# Side-chain swaps in an antibody Fv against mouse MsrB3

The target was the MsrB domain of mouse mitochondrial methionine-R-sulfoxide reductase B3.

Target sequence: QQELRKRLTPLQYHVTQEKGTESAFEGEYTHHKDPGIYKCVVCGTPLFKSETKFDSGSGWPAFHDVISSEAIEFTDDFSYGMHRVETSCSQCGAHLGHIFDDGPRPTGKRYCINSASLSFTPA

Starting Fv, numbered sequentially along each chain: VH: EVQLVQSGAEVKKPGSSVKVSCKASGYDITFDDMHWVRQAPGQGLEWIGEISPYKGKTNYNQKFKDRATLTVDKSTSTAYMELSSLRSEDTAVYYCARDHSGMDIGALLAIWGQGTLVTVSS VL: DIQMTQSPSSVSASVGDRVTITCKASQGISKNVAWYQQKPGKSPKLLIYAANNRASGVPSRFSDSGSGTDFTLTISSLQPEDFATYFCQQAYSERVTFGGGTKVEIK

Folding the sequences together gives this model.
């Protein structure tokens, strides 16, 4: 954990380790459209393909599907008087964001993800 | 447990400035956006602006951008709103409000301060 | 800026009545709307957002609906504690705007 504080920016640490959320429209990948693979910034696990990214208008990167069903864990989140479903990296537990049922076909899902939880490898 | 406590009421003359404080407790002020909203007597809510303390980025309602200054002192967990060149129509209750950074929608103002009455009269 | 036109400006109603408040955005804002309740002398309180996501402790008689430009807050059976002013808010753009408010008064 001390090593993570040195390796990660304060925002990356806050988001991934403290379940924080970056400010809307400020994330590096909110409007990012390059082909490639989005990975967990903490452990490098592949999480999303660029082909599943869509513009949700939400202020955060959004994906309609995960790269593999085992990549992400889901946890009920009752914080702030709301019920949401948290998404986290299955390999290292890093907080990523939340999943919603208002996404586009084919999945109907919107994985709403902090840019601070992601790194990107171009195609 | 999360609370925003604002400074007390102020009476100001036209042309002067006011600086309202908003002390946050129960969370780390560094990573959540803080909004400022005002309400003139008997009127609706008017957004003044927001500050994202981590990067210090501010975003203002165009109406206020030349007169309002939003700052945060992270060491005291206190946000400030300063409004200059006061006029009688600036008489209002001023609120700070914490943006709930939840990704459901953009700004979602879940926690509000108690409000600070600023009265501008000659 | 995205303008939120809220109507009616006031409504006079009795306990048990169904109350409907509307808000119209000047452009499409998806479901990016929140509703606040404010009682006299108090700060606004987040009530409901993004199509039926009620804040903690908010009774099920409160619901909202809409997408795009037209949004509705409904109180299915008005209770004495519901006499208050209600505001819609959009947060689709970086610049927050509120509707003008609807005062719900006892008849």
């Amino acid at each position: 954990q001390q090593e993570l504080r040195k390796r990660l920016t304060p925002l990356q640490y806050h988001v991934t380790q403290e379940k924080g959320t970056e400010s809307a429209f400020e994330g590096e990948y909110t409007h990012h459209k390059d082909p490639g693979i989005y990975k967990c910034v903490v452990c490098g696990t592949p999480l999303f393909k660029s082909e599943t990214k869509f513009d949700s208008g939400s202020g955060w990167p959004a994906f309609h599907d995960v790269i593999s069903s085992e990549a992400i864990e889901f946890t009920d989140d009752f914080s702030y008087g709301m019920h949401r479903v948290e998404t986290s990296c299955s390999q290292c537990g890093a907080h990523l964001g939340h999943i919603f049922d208002d996404g586009p076909r084919p999945t109907g899902k919107r994985y709403c993800i902090n840019s601070a939880s992601l790194s990107f490898t171009p195609a | 447990e999360v609370q925003l406590v604002q400074s007390g009421a102020e009476v100001k003359k036209p042309g002067s400035s006011v600086k309202v404080s908003c002390k946050a407790s129960g969370y780390d002020i560094t990573f959540d956006d803080m909004h400022w909203v005002r309400q003139a007597p008997g009127q609706g809510l008017e957004w003044i602006g927001e500050i994202s303390p981590y990067k210090g980025k501010t975003n203002y309602n165009q109406k206020f951008k030349d007169r309002a200054t939003l700052t945060v002192d992270k060491s005291t967990s206190t946000a400030y709103m300063e409004l200059s060149s006061l006029r009688s129509e600036d008489t209002a209750v001023y609120y700070c409000a914490r943006d709930h950074s939840g990704m459901d929608i953009g700004a979602l103002l879940a926690i509000w301060g108690q409000g600070t009455l600023v009265t501008v009269s000659s | 800026d995205i303008q939120m036109t809220q109507s009616p400006s006031s409504v006079s109603a009795s306990v048990g009545d169904r109350v409907t408040i509307t808000c119209k955005a000047s452009q499409g804002i998806s479901k990016n709307v929140a509703w606040y309740q404010q009682k006299p002398g108090k700060s606004p309180k987040l009530l409901i957002y993004a199509a039926n996501n009620r804040a903690s402790g908010v009774p099920s008689r409160f619901s909202d609906s809409g997408s795009g430009t037209d949004f509705t807050l409904t109180i299915s059976s008005l209770q004495p504690e519901d006499f208050a002013t209600y505001f819609c808010q959009q947060a689709y753009s970086e610049r927050v705007t509120f509707g003008g408010g609807t005062k719900v008064e006892i008849k």

All structures and binding effects described here were computed, not measured.

## CDR-H1 and CDR-H3

The first variant, VH D33H, replaced a CDR-H1 aspartate that hydrogen-bonded to target S23. The change was predicted to hurt binding, and the starting design remained the parent sequence. The variant could not be placed reliably on the target, so no contacts explained the loss.

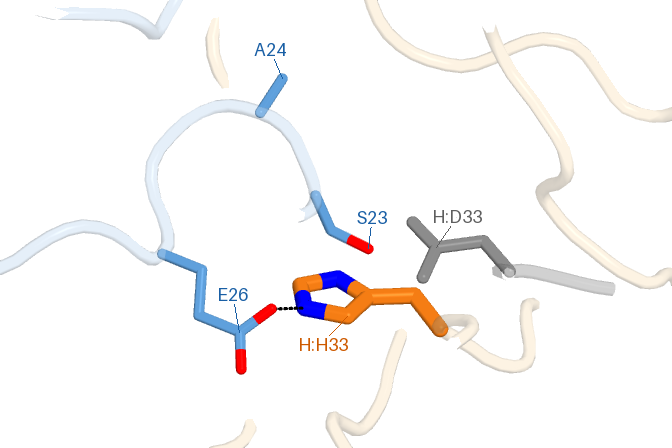
VH D33H with target S23, A24 and E26, the old side chain in gray, the new in orange and the target residues in blue. Here and below, any dashes link polar atoms that lie close in one sampled model; the text follows the consensus of the predictions, so the two can differ.

VH D104Q altered a CDR-H3 aspartate lying against target R84 and F100. Were the binder to take it on, the expected result would be no change in binding, so it was set aside. The glutamine reached target T21, W60 and C112 and hydrogen-bonded to H98, while VH M103 lost target T21 and W60. The neighbors seemed to trade contacts without net gain.

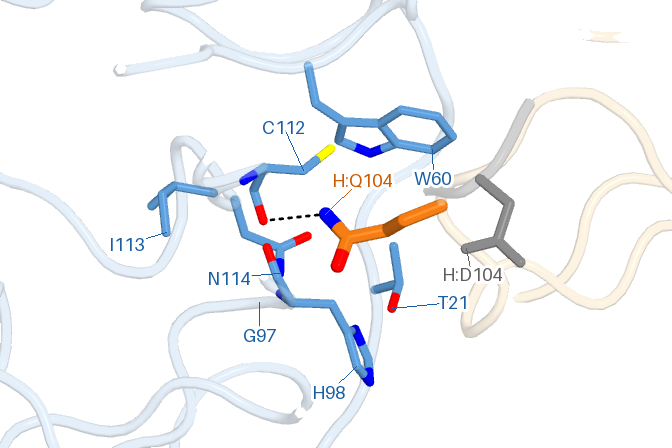
VH D104Q with target T21, W60, H98 and C112.

VH H100Y/M103F changed a histidine resting on target Y80 and a methionine nestled among target T21, W60, G97, C112, I113 and N114. This form was predicted to perform worse than the parent sequence and was dropped. No dependable pose emerged, and neither swap could be blamed alone.

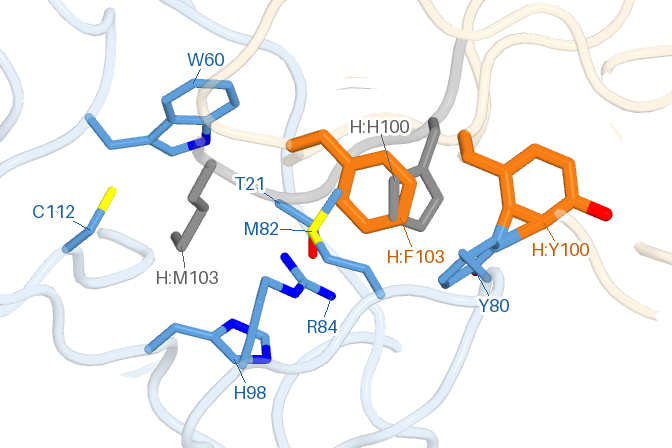
VH H100Y/M103F with target T21, W60, Y80 and C112.

## CDR-H2 and the pocket around target W60

VH K57R/S101N swapped a CDR-H2 lysine that touched target E26 and a CDR-H3 serine that grazed target T21. The computed verdict was improved binding, and this variant became the parent sequence. The arginine formed a salt bridge with target E26, the asparagine hydrogen-bonded to target T21, and VH K55 also engaged target E26. Either new polar link could have supplied the gain.

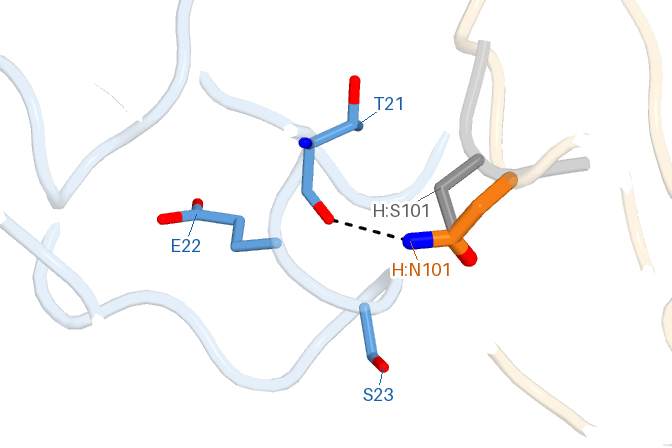
VH S101N with target T21, E22 and S23.

VH N101G/M103I removed that asparagine from target T21 and put a branched side chain in place of the pocket methionine. The change was neutral for predicted binding and was not kept. The glycine made no lasting contact, but the isoleucine filled the same pocket and VH D104 gained a salt bridge to target R110, perhaps offsetting the lost hydrogen bonds.

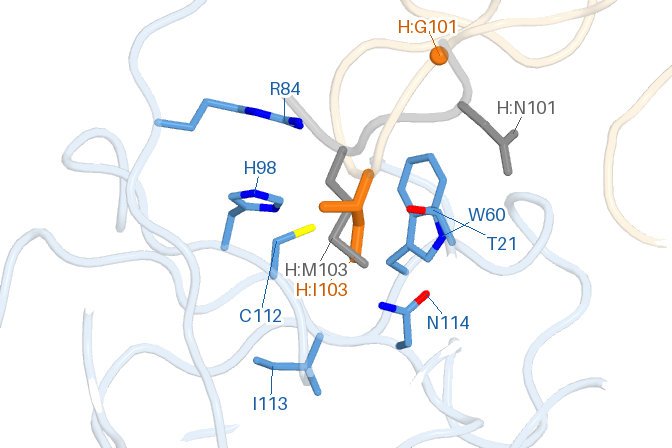
VH N101G/M103I with target T21, W60, H98 and C112.

VH D33L/M103F replaced the aspartate bonded to target S23 and the methionine beside target W60. Adopting it would mean a predicted loss of binding, so the parent sequence stood. The Fv shifted: the leucine touched target S23, the phenylalanine lay outside the pocket on target Y80, and VH D104 left target R84 and F100. The rigid ring may have fitted the pocket poorly, though its effect was not isolated.

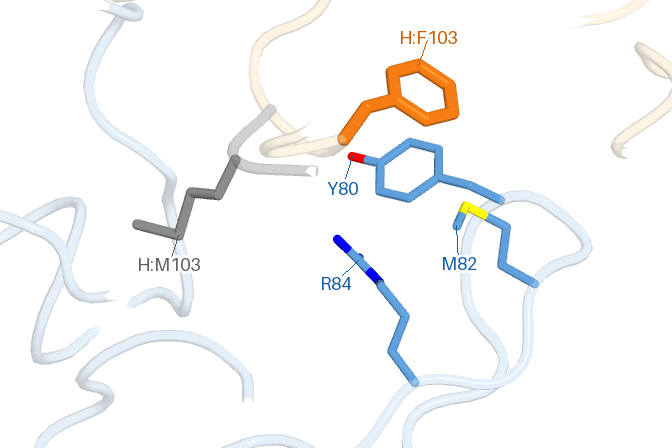
VH M103F with target Y80, M82 and R84, the old binder superimposed on the new pose.

VH K55E/VL S56L changed a lysine that contacted target E26 and its backbone, and a CDR-L2 serine with no stable partner. In the model, this form performed worse than the parent sequence and was discarded. In an altered pose, the glutamate bonded to target S23 and the leucine met target F78, G81 and M82, while VH F31 lost target P10 and L11. Repulsion between the glutamate and target E26 was one possible cause.

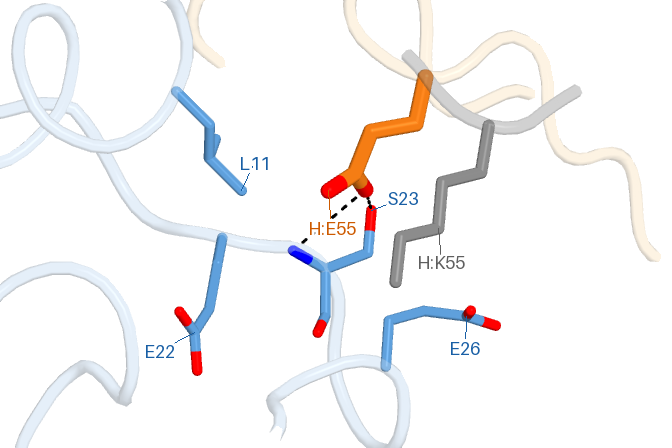
VH K55E with target L11, E22, S23 and E26.

VH K55Y exchanged the same lysine beside target E26 for an aromatic residue. The verdict was slightly improved predicted binding, and the swap joined the parent sequence. The tyrosine gave up the backbone hydrogen bond but lay against both target L11 and E26. Its ring probably suited the nonpolar leucine surface.

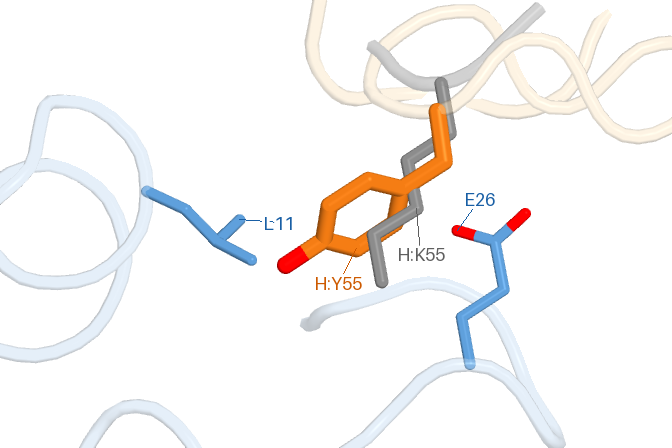
VH K55Y with target L11 and E26.

## The pocket, the target helix and the loop at target S23

VH D33K/M103I reversed the charge next to target S23 and replaced the pocket methionine, which by now also touched target F100. The change hurt modelled binding and was dropped. The lysine formed a salt bridge with target E26, VH R57 lost its packing there, and the shifted pose left the isoleucine out on target Y80. The new salt bridge apparently did not repay the rearrangement.

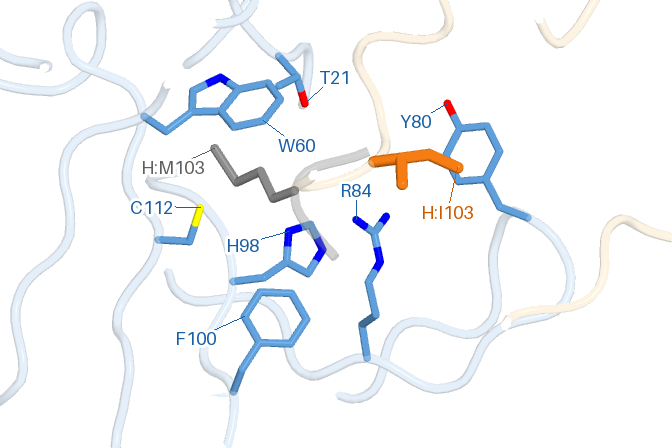
VH M103I with target T21, W60, Y80 and F100.

VH N101G/M103I was tried again, now alongside VH Y55, replacing the asparagine against target T21 and the methionine in the pocket. Were the binder to adopt it, predicted binding would be about the same, so the parent sequence was retained. The glycine backbone bonded to target Y80, and the isoleucine sat among target W60, G97, F100, C112 and I113, plausibly serving as a similar hydrophobic plug.

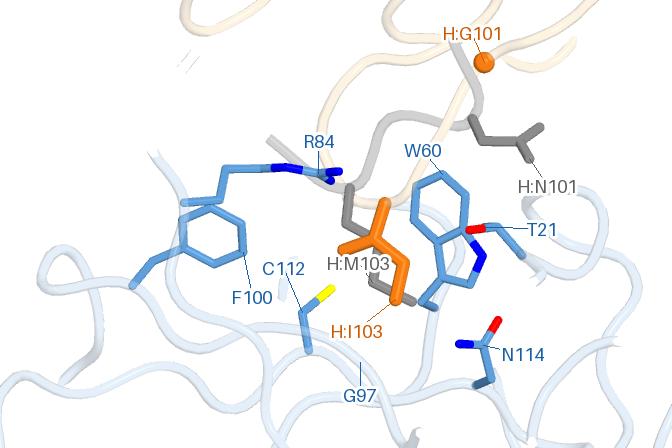
VH N101G/M103I with target W60, G97, F100 and C112.

VH F31S/M103Q made two nonpolar residues polar: the CDR-H1 phenylalanine covering P10, L11 and H14 on a target helix, and the pocket methionine. This form was predicted to perform far worse than the parent sequence and was rejected. The serine only brushed target H14 and T21, whereas the glutamine stayed in the pocket, hydrogen-bonding to target H98 and the C112 backbone. Uncovering the helix and burying an amide could both have been costly.

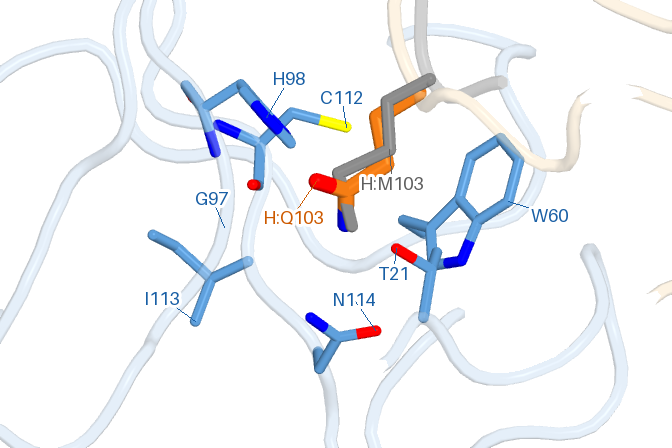
VH M103Q with target T21, W60, H98 and C112.

VH F31L changed only the phenylalanine on target P10, L11 and H14. The computed verdict was greatly reduced binding, and the phenylalanine stayed. The leucine held on to target H14 alone. Hydrophobicity by itself seemed insufficient, with the broad ring probably needed to span this patch of helix.

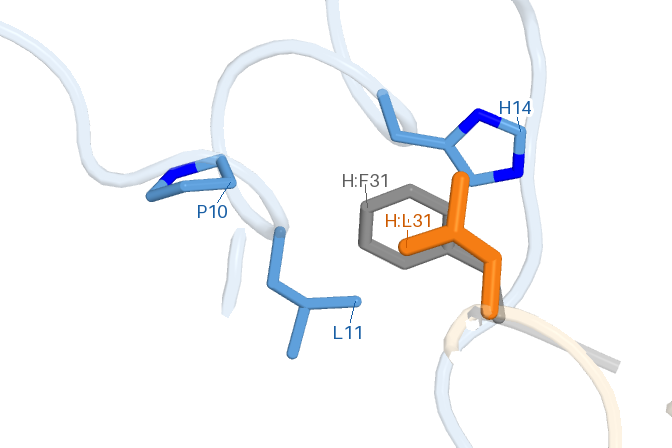
VH F31L with target P10, L11 and H14.

VH D33K, on its own, replaced the aspartate hydrogen-bonded to target S23. The change was computed to be neutral for binding and was not carried forward. The lysine rested on target S23 without that bond, and VH D104 paired with target R110. The aspartate's hydrogen bond therefore appeared dispensable.

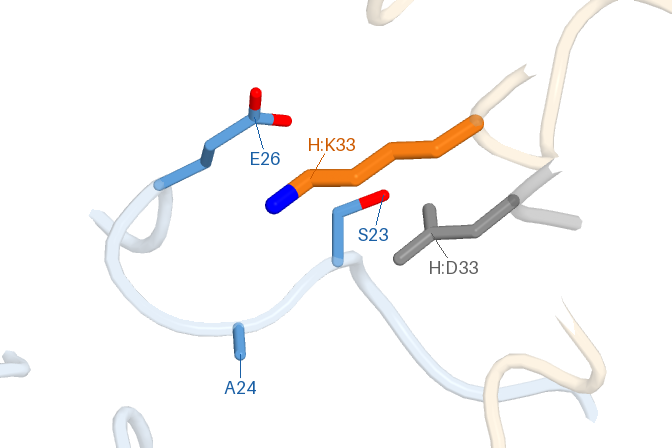
VH D33K with target S23, A24 and E26.

VH M103D/VL A55T swapped the pocket methionine and a CDR-L2 alanine that skimmed target G81. Taking it on would probably bring a loss of predicted binding, so it was left out. The aspartate contacted target W60 and H98 and formed a salt bridge with R84, while the threonine found no steady partner. A short, charged side chain may have been a poor substitute for the methionine's wider packing, though the swaps were not separated.

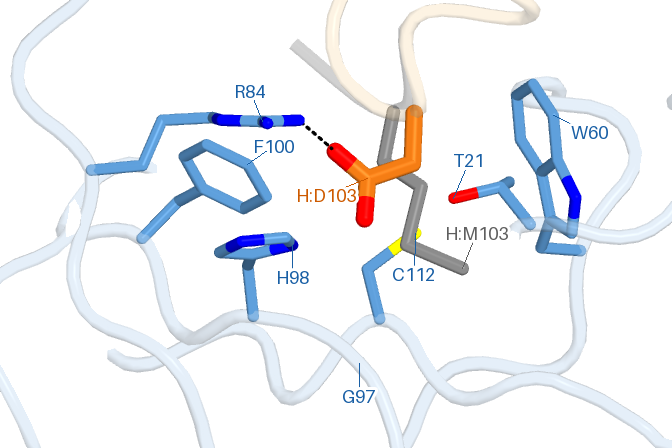
VH M103D with target W60, R84, H98 and C112.

VH M103I alone replaced the methionine lodged between target W60, C112 and their neighbors. This form performed on a par with the parent sequence in the prediction and was not adopted. The pose moved, putting the isoleucine on target Y80, while VH Y54 gained contacts with target P10 and L11. The contacts did not readily explain why leaving the pocket cost so little. Nor did they show why VH D33K and M103I, each tolerated singly, had fared worse together.

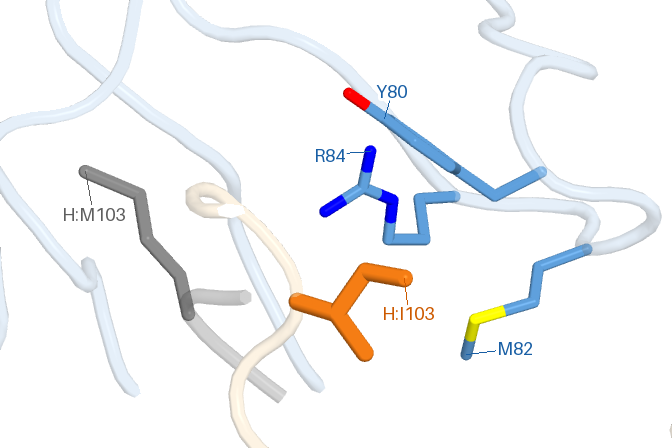
VH M103I with target Y80, M82 and R84, the old binder superimposed on the new pose.

## CDR-H3 and the loop at target Y80

VH D33F/H100F replaced the aspartate bonded to target S23 and the histidine lying on target Y80 and M82. The predicted verdict was reduced binding, and the parent sequence stood. VH F33 touched target S23, and VH F100 spread over target S79, Y80 and M82. The added packing did not account for the loss, though these sites may have accommodated polar groups more easily than phenyl rings.

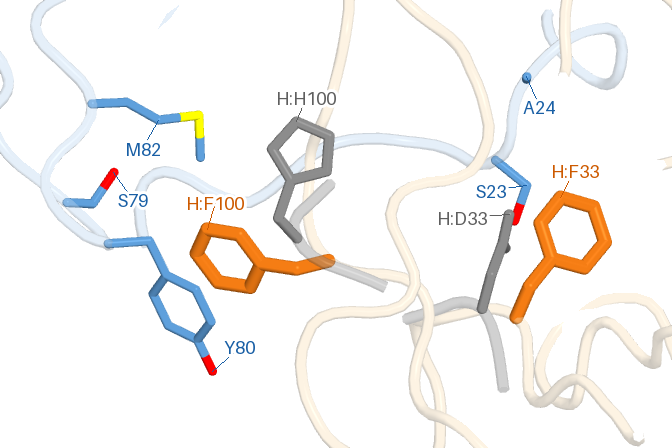
VH D33F/H100F with target S23, S79, Y80 and M82.

VH G102I/G106P replaced two CDR-H3 glycines, the first in faint contact with target W60 and R84, the second without a consistent partner. The change was predicted to help binding and entered the parent sequence. The isoleucine lay against target Y80, and the proline against target A24, F25 and W60. Both added nonpolar contact and may have stiffened the loop, but their separate contributions were unknown.

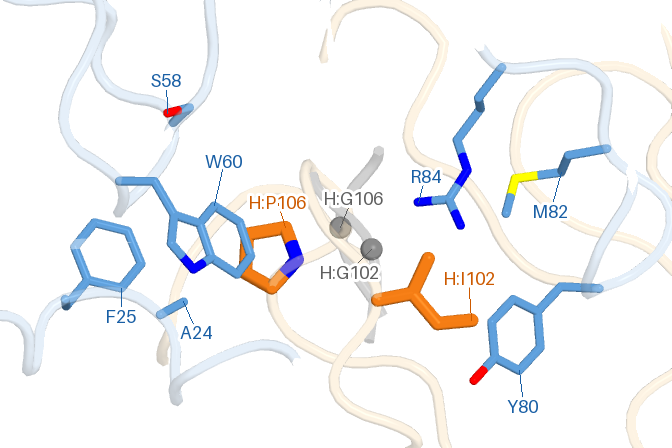
VH G102I/G106P with target A24, F25, W60 and Y80.

## The interface as a whole

The best design carried VH K55Y/K57R/S101N/G102I/G106P with VL unchanged, and was predicted to bind far better than the start, with a confidently modelled interface.

Final sequence: VH: EVQLVQSGAEVKKPGSSVKVSCKASGYDITFDDMHWVRQAPGQGLEWIGEISPYYGRTNYNQKFKDRATLTVDKSTSTAYMELSSLRSEDTAVYYCARDHNIMDIPALLAIWGQGTLVTVSS VL: DIQMTQSPSSVSASVGDRVTITCKASQGISKNVAWYQQKPGKSPKLLIYAANNRASGVPSRFSDSGSGTDFTLTISSLQPEDFATYFCQQAYSERVTFGGGTKVEIK

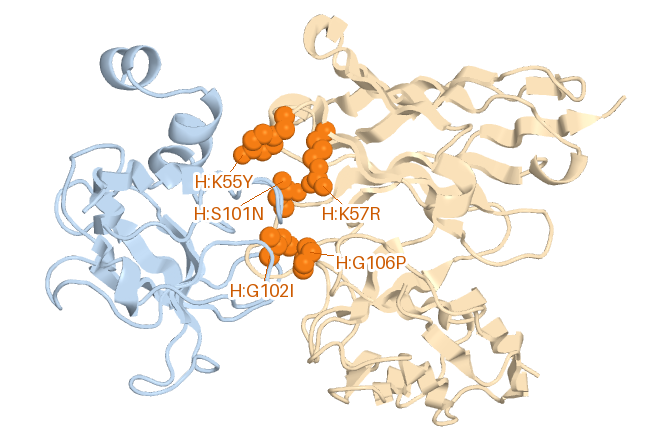
The final complex, with the target in pale blue, the binder in pale orange and the side chains that differ from the start as orange spheres.

The predictions favored an aromatic ring at VH 31 across target P10, L11 and H14, where even leucine was very costly. Nearby, they slightly favored tyrosine at VH 55, joining VH Y54 on target L11. Arginine at VH 57 for target E26 and asparagine at VH 101 for target T21 helped as a pair, as did isoleucine at VH 102 and proline at VH 106 against the target's aromatic residues. The pocket around target W60 suited an aliphatic side chain at VH 103, with methionine retained and isoleucine tolerated. VL contributed mainly through Y49 and N53 on target M82 and E94 on target F25.

Above all, the predictions argued against shrinking VH F31. Histidine at VH 33 was also disfavored, although lysine alone was tolerated there. The other warnings came only from paired swaps: phenylalanine, glutamine or probably aspartate at VH 103, leucine or phenylalanine at VH 33, larger aromatic rings at VH 100, and an acid at VH 55 beside target E26.